# Tuning an antibody against a bacterial DUF1330 protein

The surface this antibody covered on its target, a bacterial DUF1330 domain-containing protein, ran across a helix and the neighbouring strands and loops. It mixed acidic side chains with polar amides and hydrophobic patches.

Target sequence: MLLGCLTSIFEVIHISIKTEKNLEETKKVPKGYWINHVEEIIDQEAFNRYVTKVNALIERGEFKMIAIGPVAKTQIGAKDMQFAAVAEFETFEKAMSFKSHPDYIDALNELGADEIMSVKRTSCVVSG

Starting antibody Fv: VH: EVQLQQSGAELVKAGASVKLSCPASGLSITTSQSHWVKQRPEQGLEWIGRIYPRAGRIKFDPKFQGKATITADTSSNTAYLQLSSLTSEDTAVYYCARQRGFGIAYWGQGTTLTVSS VL: DIQMTQSSSSFSVSLGDRVTITCKATEDIHKFLAWYQQKPGSAPRLLISGFNLLQTGVPSRFSGSGSGKDYTLSITSLQTEDVATYYCQQFSSAVRTFGGGTKLEIK

Structure prediction before any mutation:
């Protein structure tokens, strides 16, 4: 299991959205989500270039940020995460495949061959 | 809780050198960027430079090349600023600060340096 | 080096005012800008990073906006505790630079 994947958050989101209307919508293609936490920015300038390219993807509508910002409080866990972001994709299949998208790979290349030299973070994908 | 406790005020003669210290707790110097910022009386903030021990990177504003030296001691979790060939223009408050995420979030209380002739 | 200009060094403001503080860079800084608040005798306090992301504990009456070379800090419904000097800072370059500061005074 990937570090930073929060199963309990998934259950809370699922419960709060459930309605009779949501049951009627179960026939639609589910959305997908990237849940990201940043522990440490090691190479700020590389990370800035990565973020610039990611922002261009958001601006053209590839996905949207539905929650993003500095971590206000670590409630449970050993890691003191500094920043978190939740990205929403129109489909779960897009969320599952987007890490392989050529334009996202172009952004990842800014972080170098071994990303841990630039940023220490976790990311996981969940279905809506 | 992150706390930066800067060394006390200094009165130093022109021409001498001084080394200011900034021990911290709650945040490791090896996994954060340590910044130094100068503020002359009733003036704005001037970024001096930073050190990031994990990345092996030190960077200075060109104005401070040759004036300032920034070092870190991982065993004491302490950042240092050394200023050489002091003049009256070096009279200021010097802040240390730490950054791990976006922006410089953790600041010391400042050390007042007075340079006398 | 990227220079940051805050065109106004001070504003006289009234409680409850909407205040806008501007900051201009000499080149595109791609939204890598932070805002700091400083009160007399105190260290700077980070308010906003990434041009518009509020730090924990910063009141929602503060907001940031901008792109390219031009950025603003807005305070809606000014409070007495907002009387301070405000600095922008770019972190697009490895050499960080601050703006000259904008001091708010109630009169």
């Amino acid at each position: 299991m990937l570090l930073g994947c929060l199963t309990s958050i998934f259950e809370v989101i699922h419960i709060s959205i459930k309605t009779e209307k949501n049951l009627e919508e179960t026939k639609k293609v589910p959305k997908g989500y990237w849940i990201n936490h940043v522990e440490e920015i090691i190479d700020q300038e590389a990370f800035n270039r990565y973020v610039t390219k990611v922002n261009a993807l958001i601006e053209r509508g590839e996905f949207k940020m539905i929650a993003i910002g500095p971590v206000a409080k670590t409630q449970i866990g050993a890691k003191d995460m500094q920043f978190a972001a939740v990205a929403e994709f129109e489909t779960f299949e897009k969320a599952m495949s987007f890490k392989s998208h050529p334009d996202y790979i172009d952004a990842l290349n800014e972080l170098g061959a071994d990303e841990i030299m630039s940023v220490k973070r976790t990311s996981c994908v969940v279905s809506g | 809780e992150v706390q930066l406790q800067q060394s006390g005020a200094e009165l130093v003669k022109a021409g001498a050198s001084v080394k200011l210290s900034c021990p911290a707790s709650g945040l490791s110097i090896t996994t954060s960027q340590s910044h130094w910022v100068k503020q002359r009386p009733e003036q704005g903030l001037e970024w001096i430079g930073r050190i990031y021990p994990r990345a092996g990177r030190i960077k200075f504003d060109p104005k401070f090349q040759g004036k300032a030296t920034i070092t870190a001691d991982t065993s004491s979790n302490t950042a240092y600023l050394q200023l050489s060939s002091l003049t009256s223009e070096d009279t200021a408050v010097y802040y240390c600060a730490r950054q791990r995420g976006f922006g410089i979030a953790y600041w010391g209380q400042g050390t007042t340096l007075t340079v006398s002739s | 080096d990227i220079q940051m200009t805050q065109s106004s060094s001070s504003f006289s403001v009234s409680l409850g005012d909407r205040v806008t503080i501007t900051c201009k860079a000499t080149e595109d800084i791609h939204k890598f800008l932070a805002w700091y608040q400083q009160k007399p005798g105190s260290a700077p306090r980070l308010l906003i990073s990434g041009f518009n992301l509020l730090q924990t504990g910063v009141p929602s009456r503060f907001s940031g906006s901008g792109s390219g070379k031009d950025y603003t800090l807005s305070i809606t419904s000014l409070q007495t505790e907002d009387v301070a000097t405000y600095y922008c800072q770019q972190f697009s370059s490895a050499v960080r630079t601050f703006g000259g500061g904008t001091k708010l005074e109630i009169k």

The structures and binding effects described here were a prediction model's presumably sensible guesses, and none was measured. H: and L: mark the antibody's heavy and light chains, and unprefixed residues belong to the target. Numbering is sequential along each chain.

## H:Y52->R and L:T56->N

The mutant with H:Y52->R and L:T56->N was predicted to bind far less avidly than the starting design. H:Y52 had hydrogen-bonded to E40 and the I41 backbone while resting on I42, and L:T56 had touched A72. The candidate could not be placed reliably, and neither substitution could be singled out.

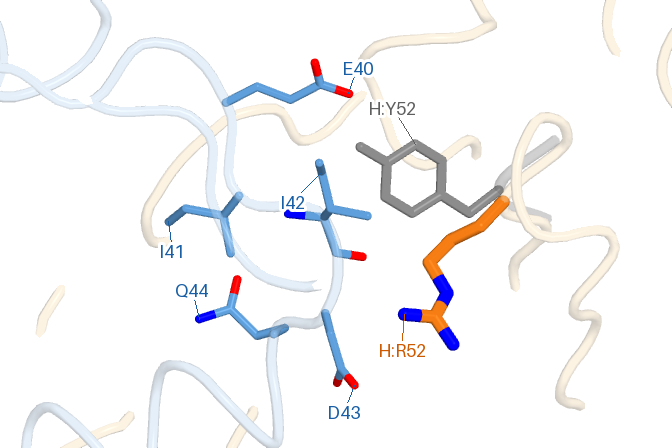
H:Y52->R overlaid on the earlier pose, with the old side chain gray, the new one orange and target residues E40 to Q44 blue. Here and below, any dashes link polar atoms that lie close in one sampled model; some don't hold up in repeat predictions, and the text doesn't count them.

## H:F102->T

Next came H:F102->T, giving a much looser predicted binder. This CDR-H3 ring had nestled against I41, F47 and F83. No dependable complex emerged, but small, polar threonine probably could not cover that hydrophobic patch.

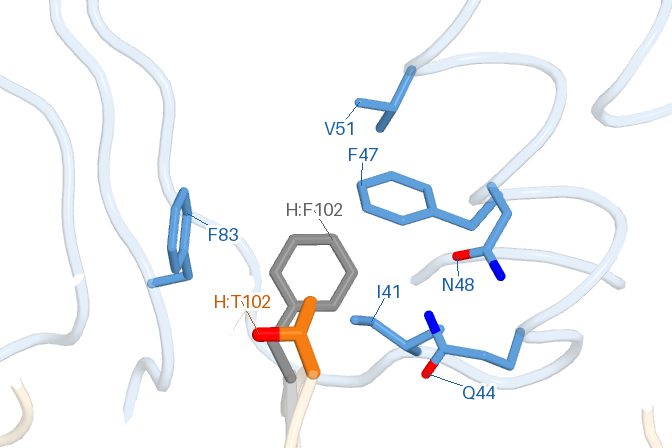
H:F102->T overlaid on the earlier pose near I41, F47 and F83.

## H:R54->Y

With H:R54->Y in place, the binder was expected to fall far short of the running best. The arginine had lain against I42 and formed a salt bridge with E40, despite the positive K120 nearby. The new pose was uncertain, but losing the charge pair was a plausible cause.

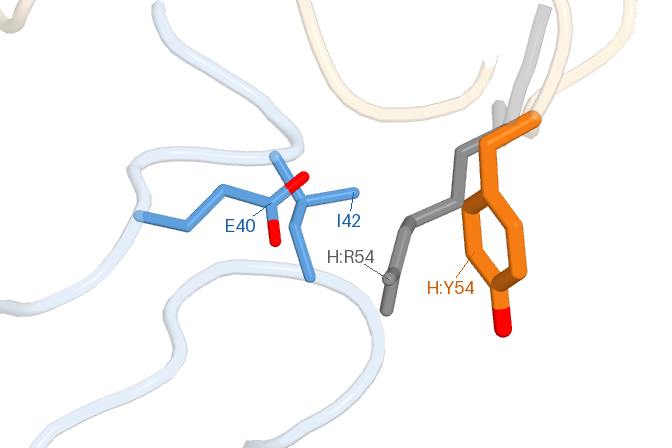
H:R54->Y overlaid on the earlier pose beside E40 and I42.

## H:Y52->G, L:F32->V and L:S92->W

The mutant combining H:Y52->G, L:F32->V and L:S92->W was computed to bind much less avidly. It removed the tyrosine that met E40, I41 and I42, shrank the side chain covering N48 and V51, and added bulk where serine had grazed E45 and N48. Without a trustworthy pose, the cause stayed unresolved.

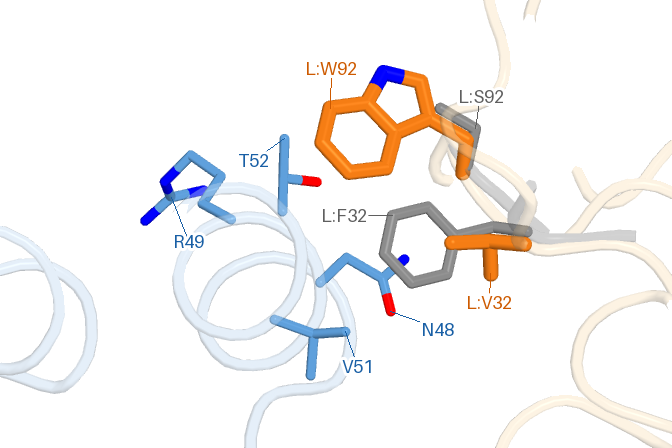
L:S92->W and L:F32->V overlaid on the earlier pose near N48, R49, V51 and T52.

## H:G101->P and L:L54->F

Pairing H:G101->P with L:L54->F gave a predicted binder about as tight as the running best. Proline pressed against I41, Q82 and F83, and its backbone hydrogen-bonded to Q44. However, H:F102 lost I41 and F47, and L:T56 lost A72, perhaps cancelling the gain. Either residue at L:54 only brushed P70.

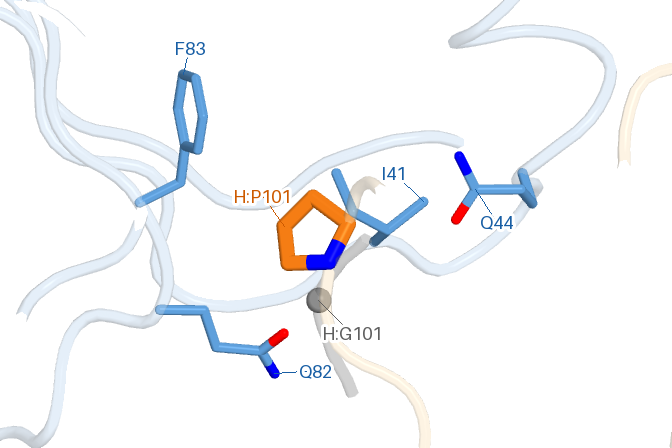
H:G101->P among I41, Q44, Q82 and F83.

## L:F32->I

With L:F32->I, the modelled binder roughly matched the running best. Isoleucine kept the contact with N48 but lost V51, while H:F102 slipped off I41. A ring at L:32 therefore seemed dispensable, though the starting design remained the running best.

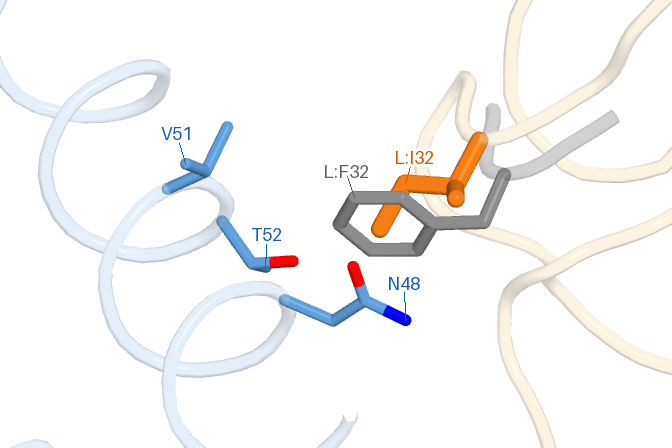
L:F32->I beside N48, V51 and T52.

## H:F102->V, L:H30->D and L:F32->L

The candidate carrying H:F102->V, L:H30->D and L:F32->L was predicted to bind far more weakly. It gave up the rings covering the F47 patch and the helix at N48 and V51, and put an acid where histidine had skimmed T52. It had no reliable pose, but the earlier threonine result made H:102 the leading suspect.

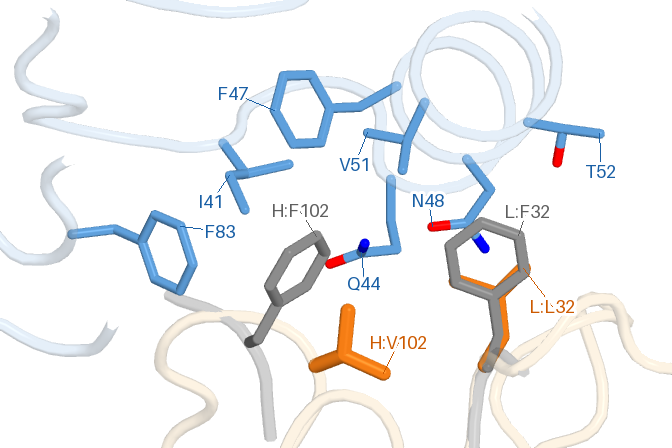
H:F102->V and L:F32->L overlaid on the earlier pose near F47, N48, V51 and F83.

## L:L53->F

The next substitution, L:L53->F, produced a tighter predicted binder, which became the running best. Leucine in this CDR-L2 position had reached only F83. Phenylalanine kept that contact and added I68, G69 and P70, suggesting that a broad ring suited this nonpolar stretch of strand. L:T56 lost its contact with A72.

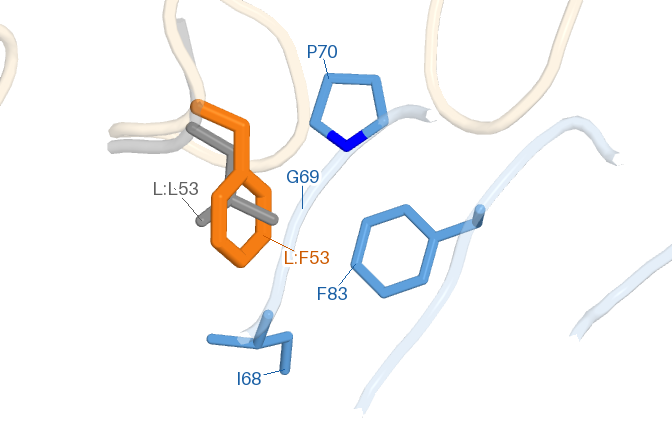
L:L53->F with I68, G69, P70 and F83.

## L:F51->L

With L:F51->L added, the binder was expected to underperform the running best, and the candidate was dropped. Phenylalanine had made no stable contact and leucine merely grazed N55, so the contacts did not explain the decline.

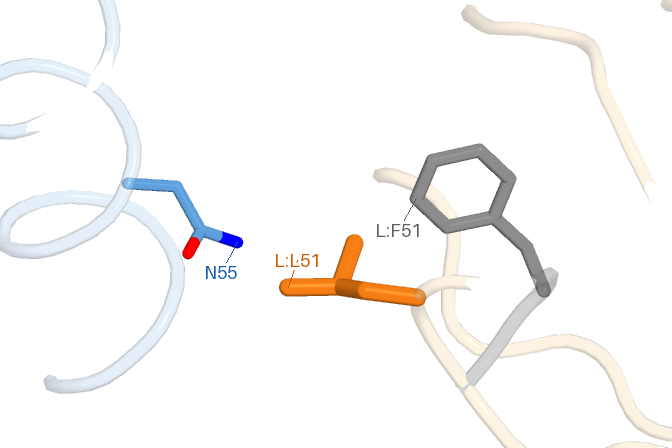
L:F51->L near N55, with the old binder overlaid on the new pose.

## H:Q33->N and L:R96->Y

The mutant with H:Q33->N and L:R96->Y was computed to bind more avidly, and both substitutions were kept. H:33 lost its faint touches on I41 and Q44, L:96 traded a salt bridge with E45 for glancing contact with Q44 and E45, and H:R54 left I42. These changes offered no clear reason for the gain.

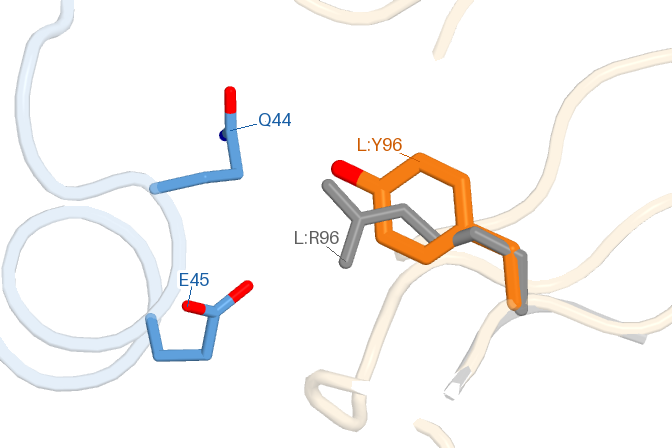
L:R96->Y beside Q44 and E45.

## H:Y52->H, H:R57->K and L:V95->P

Together, H:Y52->H, H:R57->K and L:V95->P gave a tighter predicted binder, and all were carried forward. Histidine preserved the E40 hydrogen bond and I42 contact, lysine held I42 but lost the D43 salt bridge, and L:95 stayed clear of the target.

Elsewhere, H:N33 gained a hydrogen bond to the I41 backbone, the L:S92 backbone bonded to N48, and L:H30 met T52. These gains may have outweighed the losses, which included a salt bridge from H:R50 to E45.

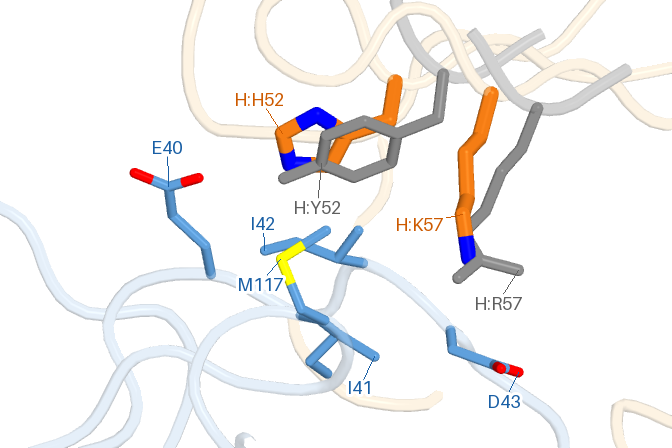
H:R57->K and H:Y52->H near E40, I42 and D43.

## L:S49->T and L:Y96->I

With L:S49->T and L:Y96->I, the modelled binder came out about level with the running best, which stayed unchanged. L:Y96 had by now settled against Q44 and hydrogen-bonded to E45, whereas isoleucine did neither. H:N33 and H:H52 also lost hydrogen bonds, but H:R50 regained its E45 salt bridge, possibly compensating. Framework position L:49 still just skimmed P70.

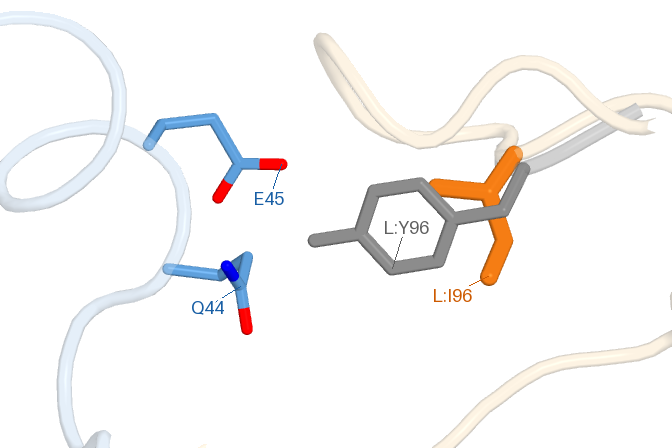
L:Y96->I beside Q44 and E45.

## H:R100->Y, H:F102->L and L:A94->D

The mutant bearing H:R100->Y, H:F102->L and L:A94->D was predicted to bind far less avidly. Tyrosine retained contacts with M81 and Q82 but lost the D80 salt bridge and a hydrogen bond to the V71 backbone. Leucine reached F83 but no longer F47. Aspartate kept a backbone hydrogen bond to E45 while setting one negative charge beside another. Any of the three could have contributed.

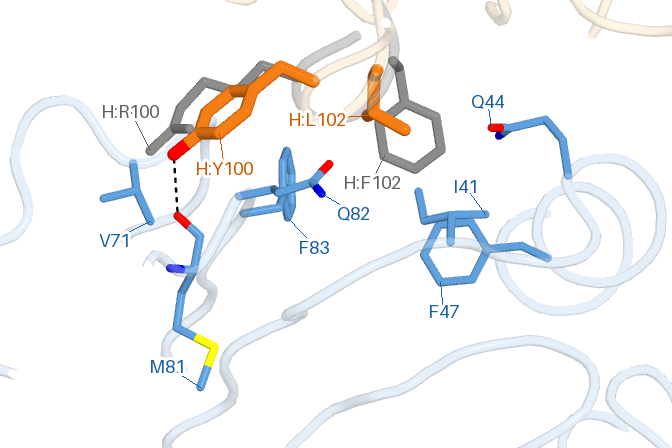
H:R100->Y and H:F102->L near F47, V71, M81, Q82 and F83.

## H:H52->V and L:F51->L

Combining H:H52->V with L:F51->L yielded a tighter predicted binder and a new running best. Valine gave up the E40 hydrogen bond but stayed against I42, while leucine brushed V51 and N55. CDR-H1 gained contacts, with H:S28 meeting D80 and H:T31 leaving E40 to touch E39 and hydrogen-bond to D80. Since L:F51->L alone had been unfavorable, valine was the likelier contributor, although the surrounding design had also changed.

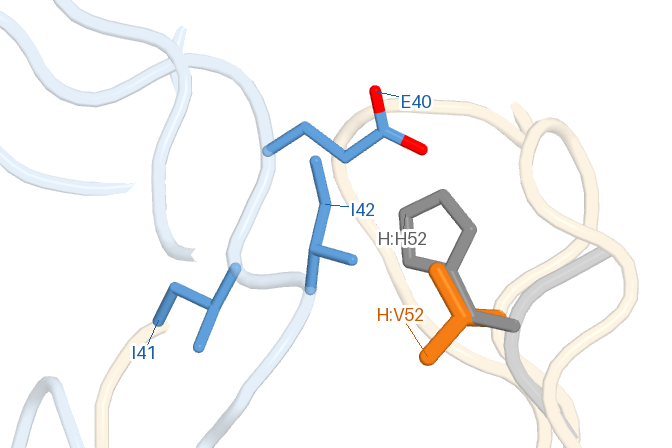
H:H52->V beside E40, I41 and I42.

## H:S28->P and L:F53->L

With H:S28->P and L:F53->L, the binder was expected to roughly equal the running best, and neither was kept. Proline stayed against D80 without the backbone hydrogen bond, and leucine surrendered I68, G69 and P70. New contacts may have made up the difference: L:H30 with T52, L:L51 with V51, and a salt bridge from L:K31 to E59.

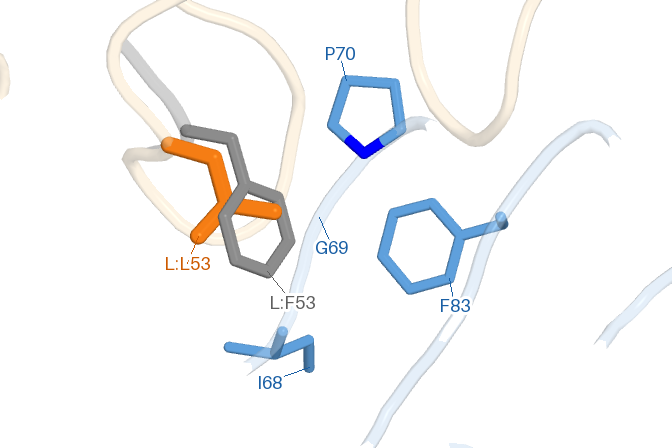
L:F53->L with I68, G69, P70 and F83.

## The resulting design

The overall best carried H:Q33->N, H:Y52->V, H:R57->K, L:F51->L, L:L53->F, L:V95->P and L:R96->Y. It was predicted to bind far better than the starting antibody, through a confidently modelled interface.

Final sequence: VH: EVQLQQSGAELVKAGASVKLSCPASGLSITTSNSHWVKQRPEQGLEWIGRIVPRAGKIKFDPKFQGKATITADTSSNTAYLQLSSLTSEDTAVYYCARQRGFGIAYWGQGTTLTVSS VL: DIQMTQSSSSFSVSLGDRVTITCKATEDIHKFLAWYQQKPGSAPRLLISGLNFLQTGVPSRFSGSGSGKDYTLSITSLQTEDVATYYCQQFSSAPYTFGGGTKLEIK

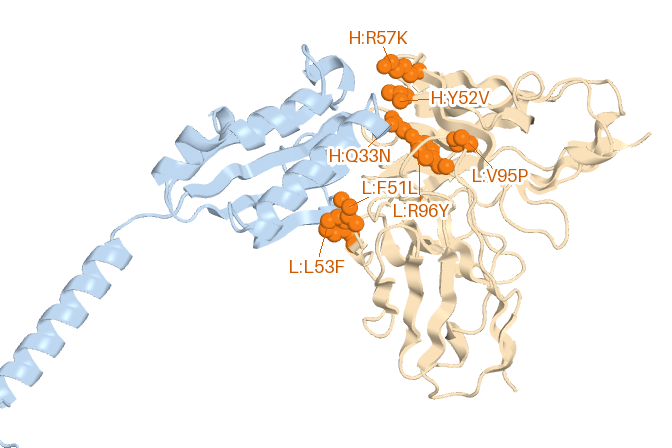
The final complex, with the target pale blue, the binder pale orange and side chains that differ from the start as orange spheres.

## What this target wanted

The predictions favored phenylalanine at H:102, against F47 and F83. They also favored arginine at H:54, facing E39 and E40, and probably at H:100, facing D80, although that position was never changed alone. Phenylalanine at L:53 helped by covering I68 through P70, but leucine sufficed in a later combination.

Hydrogen bonds surrounded these anchors: H:S28 and H:T31 to D80, H:N33 to the I41 backbone, H:Q99 to Q44, and the CDR-L3 backbone to E45 and N48. Other sites seemed more flexible. Compact valine served at H:52 against I42, while L:32 and L:96 accepted either a ring or isoleucine.

The predictions argued against shrinking H:F102 or trading H:R54 for a neutral ring. On weaker evidence from combined substitutions, they also disfavored arginine or glycine at H:52 and an acidic side chain beside E45.